Sequence changes in a minibinder against a nuclear transport factor 2 family protein

The target is a nuclear transport factor 2 family protein from Hyphomicrobiales.

Target sequence: MALRDIWADYESAWAQTDPNKRSDALRRTLDGTFVYVDPNIRTEGHEQLSQYIGELQKNIPGMRVITRSFAEHHGSCLVNWTLEDGQDNAVAAGVTCGECGANGLLLKASVFYGSPAS

Starting binder sequence: MSELEELLRAARRVGREFRNNEFMRALYRYVIEDFEKNKNEDSPEGLEKIKRMLRFFFFIRSR

Computed backbone of the complex, before any changes:
Amino acid sequence: MALRDIWADYESAWAQTDPNKRSDALRRTLDGTFVYVDPNIRTEGHEQLSQYIGELQKNIPGMRVITRSFAEHHGSCLVNWTLEDGQDNAVAAGVTCGECGANGLLLKASVFYGSPAS
Amino acid sequence: MSELEELLRAARRVGREFRNNEFMRALYRYVIEDFEKNKNEDSPEGLEKIKRMLRFFFFIRSR
């Protein structure tokens, strides 16, 4: 499975409000040692990240992560995205650097938020 | 002081605490701007949105 496809499946977890389905999406795409880092939090493994996503969803009804561009090389990816609510309002935008292991599972996501030009 | 006034005061304090966190600022504007745009009275729904934002801020602070 290509890194772009693994990443898209991981991103789908950010829109999944059923905690069981969200955890399933995270487990099939993320290594058990997966590290997620953004300006708010650093999580390890699947369950801390699943909880964090759930907390964000409570504040952003219908939350979705929309990939705007995707580049990859040698198991790393650089992804520009927007975070939208269920009414297609942009809440935030940013860039993520992702790392994939030899087993085809993601090892790390490092997230930087940015403001779009007005 | 009303519950709404207490919640808005708390939200402003937490907003100042996270003023250098771009995402937290965006979330604050997203919740508070929506509340103000809808001319939010102290409806249960409007108050709950502010409470949820505050719980998220406290969740992040406790980490």
């Amino acid at each position: 499975m290509a890194l772009r496809d693994i990443w898209a499946d991981y991103e789908s977890a950010w829109a999944q409000t059923d905690p069981n389905k969200r955890s399933d999406a995270l487990r099939r795409t993320l290594d058990g040692t997966f590290v997620y880092v953004d300006p708010n939090i650093r999580t390890e493994g699947h369950e801390q990240l699943s909880q964090y996503i759930g907390e964000l969803q409570k504040n952003i009804p219908g939350m979705r992560v929309i990939t705007r561009s995707f580049a990859e090389h040698h198991g790393s990816c650089l992804v520009n995205w927007t975070l939208e609510d269920g009414q297609d309002n942009a809440v935030a935008a940013g860039v993520t650097c992702g790392e994939c292991g030899a087993n085809g599972l993601l090892l790390k996501a490092s997230v930087f938020y940015g403001s779009p030009a007005s | 002081m009303s519950e709404l006034e207490e919640l808005l005061r708390a939200a402003r304090r937490v907003g100042r605490e996270f003023r250098n966190n771009e995402f937290m600022r965006a979330l604050y504007r997203y919740v508070i701007e929506d509340f103000e745009k809808n001319k939010n009275e102290d409806s249960p729904e409007g108050l709950e949105k502010i409470k949820r934002m505050l719980r998220f801020f406290f969740f992040i602070r406790s980490r």

All structures and binding effects described here are computed predictions rather than laboratory measurements.

Variant 1. N21S has this predicted consequence for complex formation: a large loss. Binder N21, in a loop just before helix 2, hydrogen-bonds to target N40, whereas the serine variant cannot be placed reliably on the target. Serine is shorter and lacks the amide, so it probably cannot maintain that bond. The starting design remains the parent sequence, the best so far and the basis for further changes.

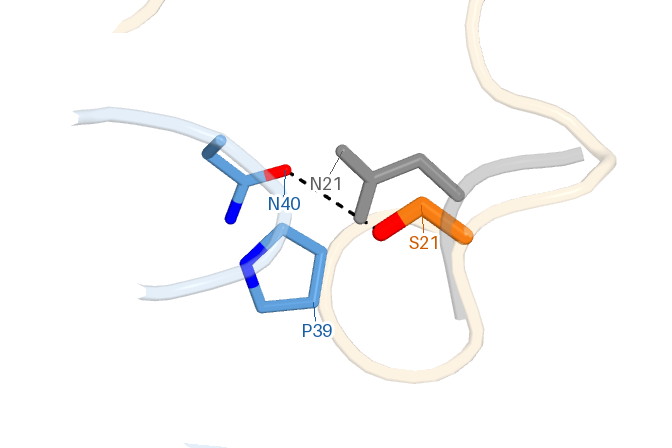
N21S near target P39 and N40, with the old side chain in gray, the new one in orange and target residues in blue. Each close-up shows one of several predicted models, with close polar atoms joined by dashes; the discussion ignores those that don't recur across predictions.

Variant 2. What L27V/M53Y produces is weaker predicted binding. In binder helix 2, L27 rests against target I60, while the shorter valine meets target N59 instead, as does binder V31. Position 53, in helix 3, keeps its backbone hydrogen bond to target N59, and binder F59 gains contact with target Y52. Losing a hydrophobic partner for target I60 may be the cost, although the changes are not separated. Neither is kept.

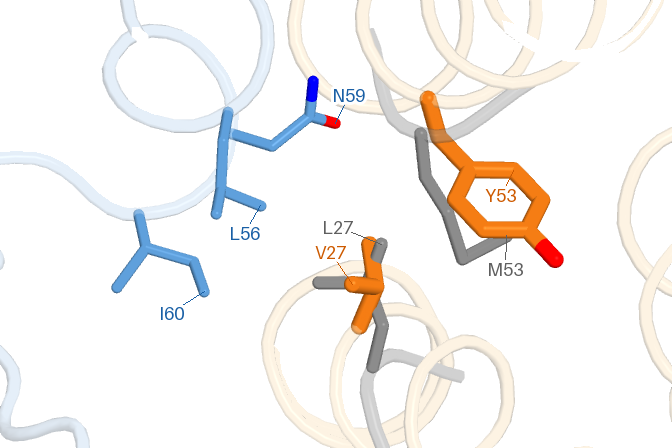
L27V/M53Y with target L56, N59 and I60.

Variant 3. Provided F23V/R52W is present, the binder's hold on the target is expected to loosen greatly. In the parent sequence, F23 of helix 2 lies against target L56 and Y113, and R52 of helix 3 contacts target K58 and hydrogen-bonds to its backbone. The variant has no dependable bound arrangement. Valine may underfill the space of the ring, or tryptophan may be too bulky for its site. The pair is discarded.

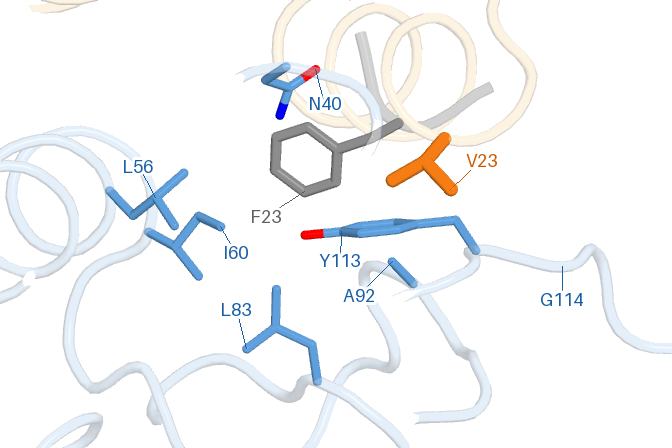
F23V overlaid on the parent complex, with target residues including L56, I60 and Y113.

Variant 4. What is modeled here is F23R/R52Q, and it appears to impair binding severely. Again, no reliable complex emerges. Arginine would put a charge against hydrophobic target L56 and Y113, while glutamine shortens the side chain that reaches target K58. Both substitutions for binder F23 remove its ring, a plausible common cause, but each comes with a change at binder position 52. The parent sequence stands.

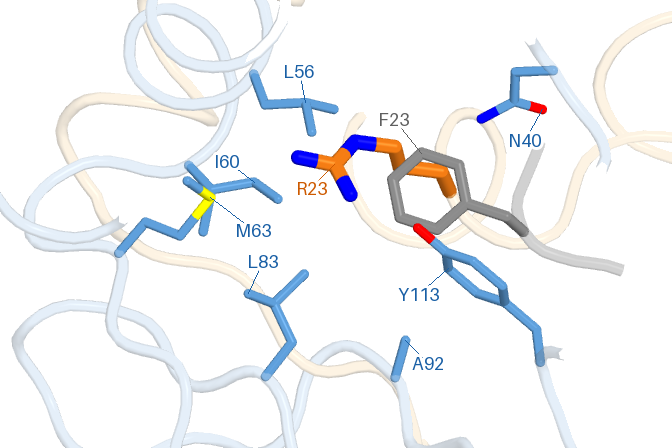
F23R superimposed on the parent complex, with target residues including L56, L83 and Y113.

Variant 5. With Y30E/F56I installed, the binder is predicted to be far inferior. Binder Y30, in helix 2, touches target I60, D85 and V91 and hydrogen-bonds to D85. Binder F56, in helix 3, lies across target Y52, E55 and L56. The variant finds no well-defined position. Glutamate could repel target D85, and isoleucine offers less surface than a phenyl ring, so either may contribute. Both are dropped.

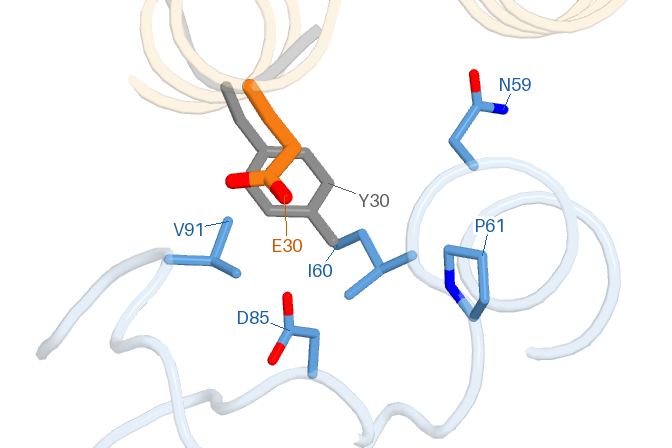
Y30E laid onto the parent complex, near target I60, P61, D85 and V91.

Variant 6. For Y30V/F59A, the computed effect on complex formation is a large loss, and the binding mode becomes uncertain. Valine cannot supply the hydrogen bond from binder Y30 to target D85. Alanine removes the helix 3 ring that meets target I41, Q51 and E55. No acidic residue is introduced this time, so lost aromatic surface may be enough to explain the result, though the share of each site is unknown. The parent sequence is retained.

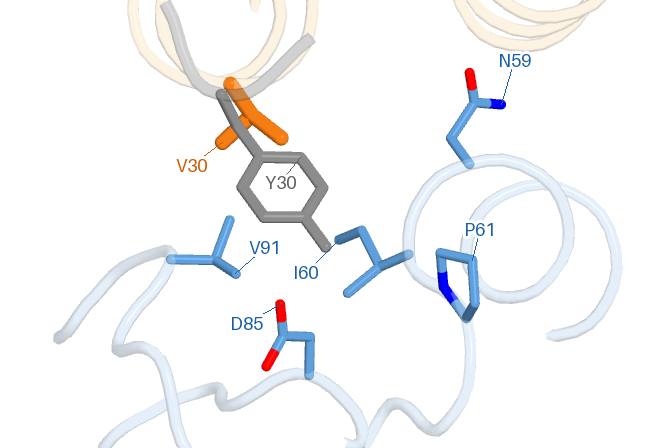
Y30V overlaid on the parent complex, near target I60, P61, D85 and V91.

Variant 7. R16E yields essentially unaltered predicted binding. Neither arginine nor glutamate at this position in binder helix 1 makes lasting contact with the target, which probably explains why a charge reversal is tolerated. The change is not adopted.

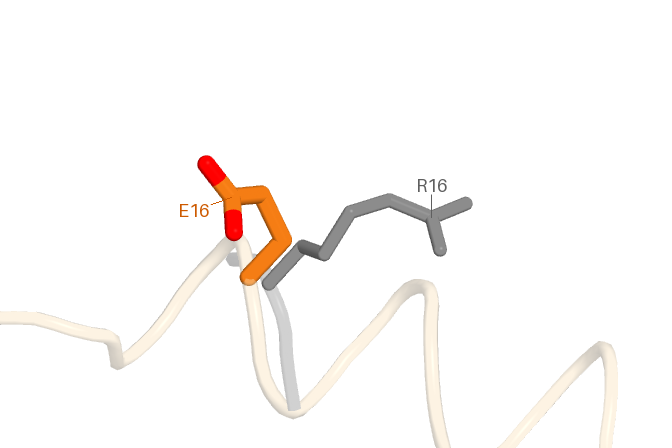
R16E, with no target residue close enough to be drawn.

Variant 8. Given R63Q, the binder's hold on the target is expected to tighten. This C-terminal binder residue contacts target I41 both before and after the change, so the contacts do not explain the gain. A smaller, neutral side chain may sit more comfortably beside a hydrophobic residue. R63Q enters the parent sequence.

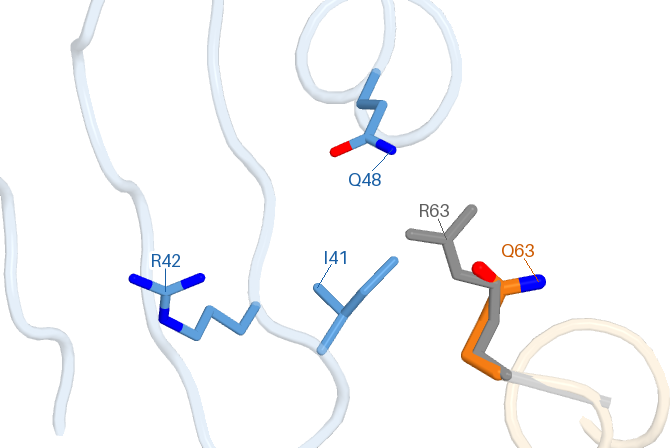
R63Q with target I41, R42 and Q48.

Variant 9. When modeled, R52L/F56L appears to impair binding. Binder L52 still touches target K58 and adds a backbone hydrogen bond to target N59. Binder L56 retains target Y52, E55 and L56 and also reaches N59. Binder F23, M24 and R55 pick up target A92, N40 and E55, respectively. These added contacts do not account for a loss; leucine may fit the target helix less closely than a flat ring, but that change is not isolated. Neither is retained.

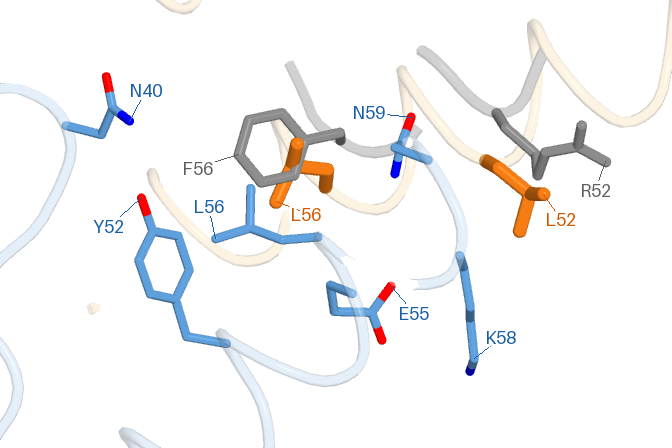
R52L/F56L with target residues including Y52, E55, L56, K58 and N59.

Variant 10. Carrying M53F/F59Y, the binder is predicted to be superior. Binder F59 contacts target I41 and E55 in the current parent sequence, and tyrosine extends this to Q51 and Y52. Its hydroxyl may suit that partly polar surface. Binder position 53 keeps its backbone hydrogen bond to target N59, binder R52 gains one to the same residue, and binder L27 regains contact with target I60. The credit cannot be divided, and both changes join the parent sequence.

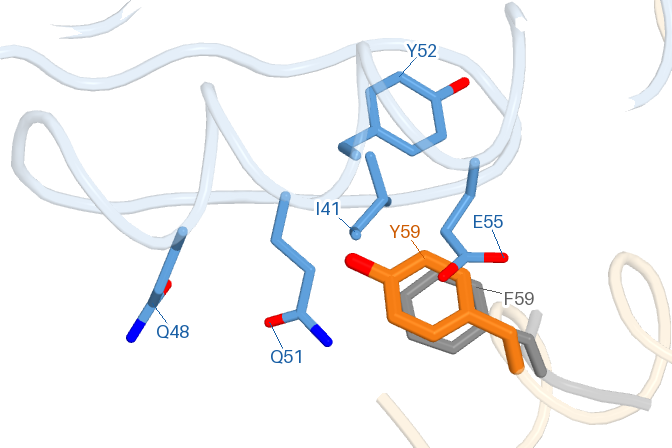
F59Y with target I41, Q48, Q51, Y52 and E55.

Variant 11. The predicted consequence of D34Q for complex formation is no appreciable difference. Binder D34, in helix 2, has no persistent target partner, and glutamine only grazes target D85 and N89. Binder M24 gains contact with target N40, while binder R52 loses its hydrogen bond to the backbone of target K58. Position 34 seems too peripheral to matter much, and aspartate stays.

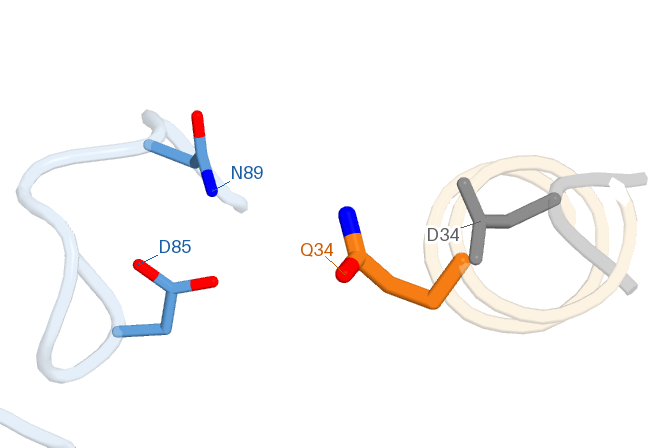
D34Q with target D85 and N89.

Variant 12. What R12G produces is about the same predicted binding. This position in binder helix 1 does not engage the target with either residue. Glycine generally destabilizes helices, but no such cost is evident in this outcome. The parent sequence keeps R12.

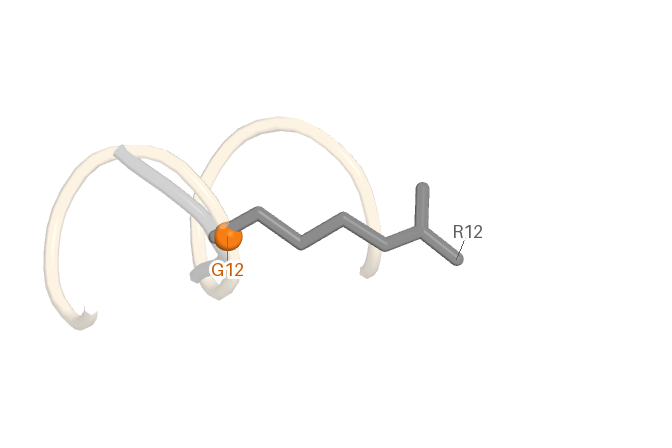
R12G, with no target residue near enough to show.

Variant 13. Provided E22D/L27M is present, the binder's hold is expected to loosen. Binder E22, in helix 2, touches target Y113 and G114, whereas the shorter aspartate reaches only Y113. Methionine preserves the contacts of binder L27 with target N59 and I60, but binder R52 loses its backbone hydrogen bond to target N59. Shorter reach at position 22 or a poorer fit at position 27 could be responsible. The pair is rejected.

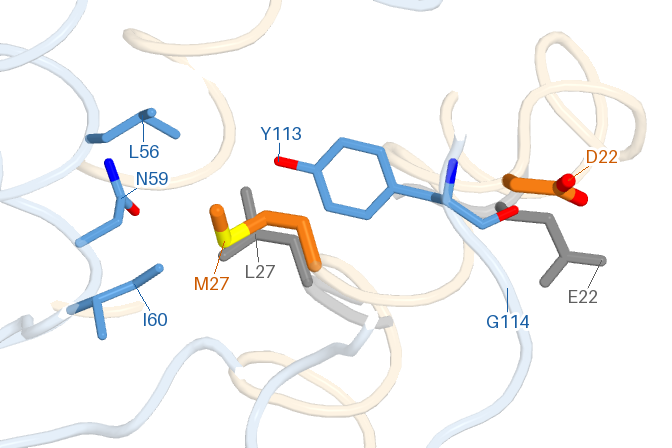
E22D/L27M with target L56, N59, I60, Y113 and G114.

Variant 14. The modeled pair is F18M/R52N, and it appears to enhance binding. Binder position 18, in helix 1, has no steady partner on the target before or after. Binder N52 keeps the backbone hydrogen bond to target N59 but gives up arginine's contact and hydrogen bond with target K58. The contacts offer no clear explanation. Removing a positive charge beside that lysine may help, though this alone does not ensure a gain in variants 3, 4 and 9; binder M18 might instead act through the fold. Both changes pass into the parent sequence.

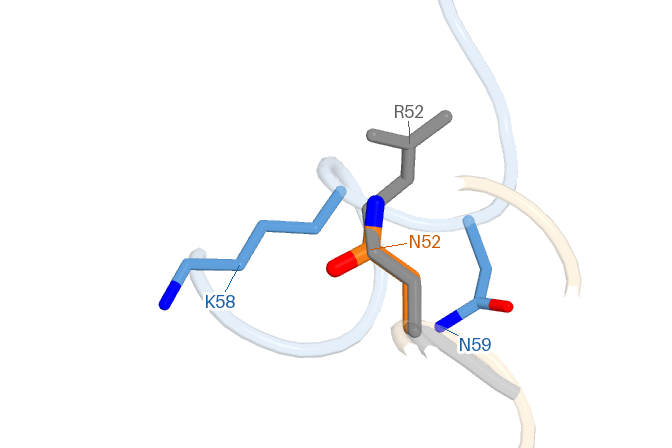
R52N with target K58 and N59.

Variant 15. With D34Q installed in the updated parent sequence, the binder is predicted to be equivalent. Glutamine again brushes target D85 and N89, where aspartate makes no lasting contact, and binder N52 gains a hydrogen bond to the backbone of target K58. These small adjustments bring no evident benefit, and the change is left out.

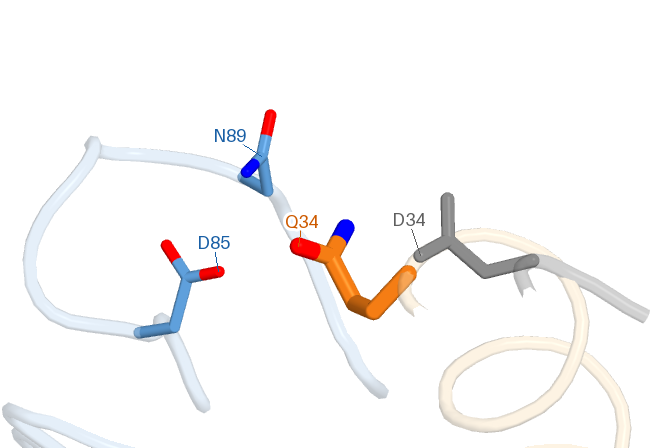
D34Q in the updated binder, beside target D85 and N89.

Variant 16. For A26N/D34Q, the predicted effect on complex formation is a large loss. Binder A26, in helix 2, lightly touches target V91 and A92; asparagine contacts target P116 instead, and binder Q34 has no stable partner. Binder E22, F23 and I60 gain contacts with target G114, A92 and Y52, respectively. Since D34Q alone is neutral, A26N is the likely cause, perhaps because a larger, polar group fits poorly beside the hydrophobic target strand. Neither change is kept.

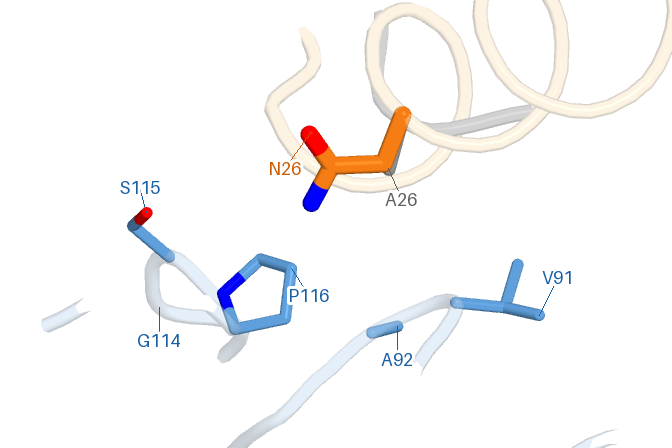
A26N with target V91, A92, G114, S115 and P116.

Variant 17. E33R/D34Q results in essentially unaltered predicted binding. Neither original helix 2 residue holds a contact with the target. Binder R33 skims target A90, binder Q34 skims target D85 and N89, and binder M24 gains target N40. This edge of the interface seems to tolerate different charges without rewarding them. The parent sequence is unchanged.

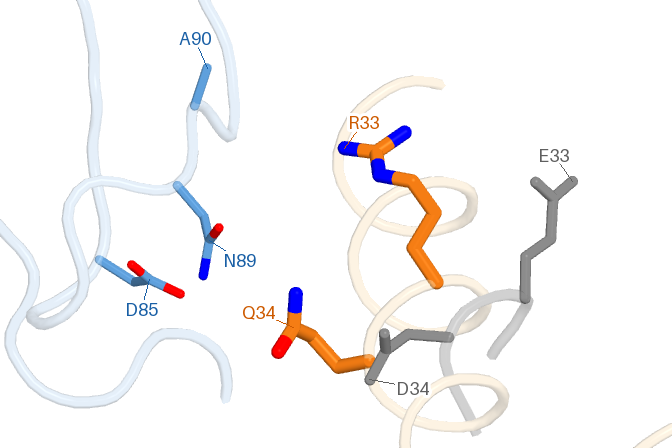
E33R/D34Q with target D85, N89 and A90.

Variant 18. Given D34Q/G46K, the binder's hold is expected to loosen sharply. Neither parent residue has a steady target contact, yet the variant cannot be positioned with confidence. The neutrality of D34Q alone points to G46K, early in binder helix 3. Interface contacts do not explain this; lysine may disturb the binder's own fold where only a small residue fits. Both changes are discarded.

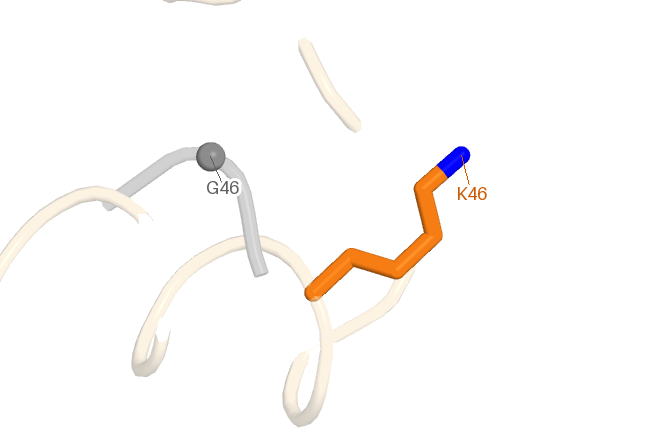
G46K overlaid on the parent complex, with no target residue close enough to be drawn.

Variant 19. What is modeled here is M1S/L54I, and it appears to leave binding unaffected. Neither the binder's N-terminal residue nor position 54 in helix 3 engages the target before or after, and isoleucine preserves the hydrophobic character of leucine. The changes are not carried forward.

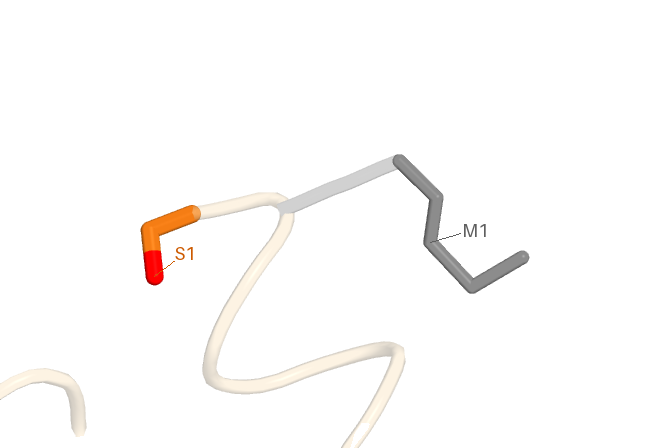
M1S, with the earlier binder laid onto the variant's pose and no target residue near enough to show.

The best design is variant 14, which carries F18M/R52N/M53F/F59Y/R63Q. Its interface is modeled with confidence, and it is predicted to bind far better than the starting design.

Final binder sequence: MSELEELLRAARRVGREMRNNEFMRALYRYVIEDFEKNKNEDSPEGLEKIKNFLRFFFYIRSQ

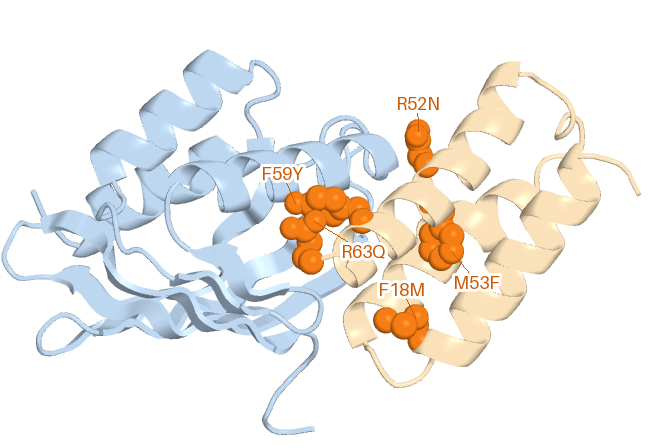
The final complex, with the target in pale blue, the binder in pale orange and side chains that differ from the start as orange spheres.

Against this target, the predictions favor an aromatic contact surface on binder helices 2 and 3. Binder F23 covers target L56 and Y113, binder Y30 spans target I60 and V91 while hydrogen-bonding to D85, and binder F56 and Y59 lie along the target helix around Y52 and E55. Every variant that removes one of these rings fares worse, although always with a second change present. The same caveat applies to keeping binder L27 against target N59 and I60, and binder E22 against target Y113.

The favored polar features are binder N21, hydrogen-bonded to target N40 with binder I60 also against that residue, and neutral binder Q63 beside target I41. Binder N52 and F53 hydrogen-bond to target N59 through their backbones, and each side chain is supported only as part of a pair, with M18 and Y59 respectively. Binder positions 26 and 46 appear best kept small, while the changes tried at 1, 12, 16, 33, 34 and 54 make little difference. The predictions argue against serine at binder position 21, against trading the interface rings for smaller or charged side chains, and against assuming that additional contacts mean tighter binding.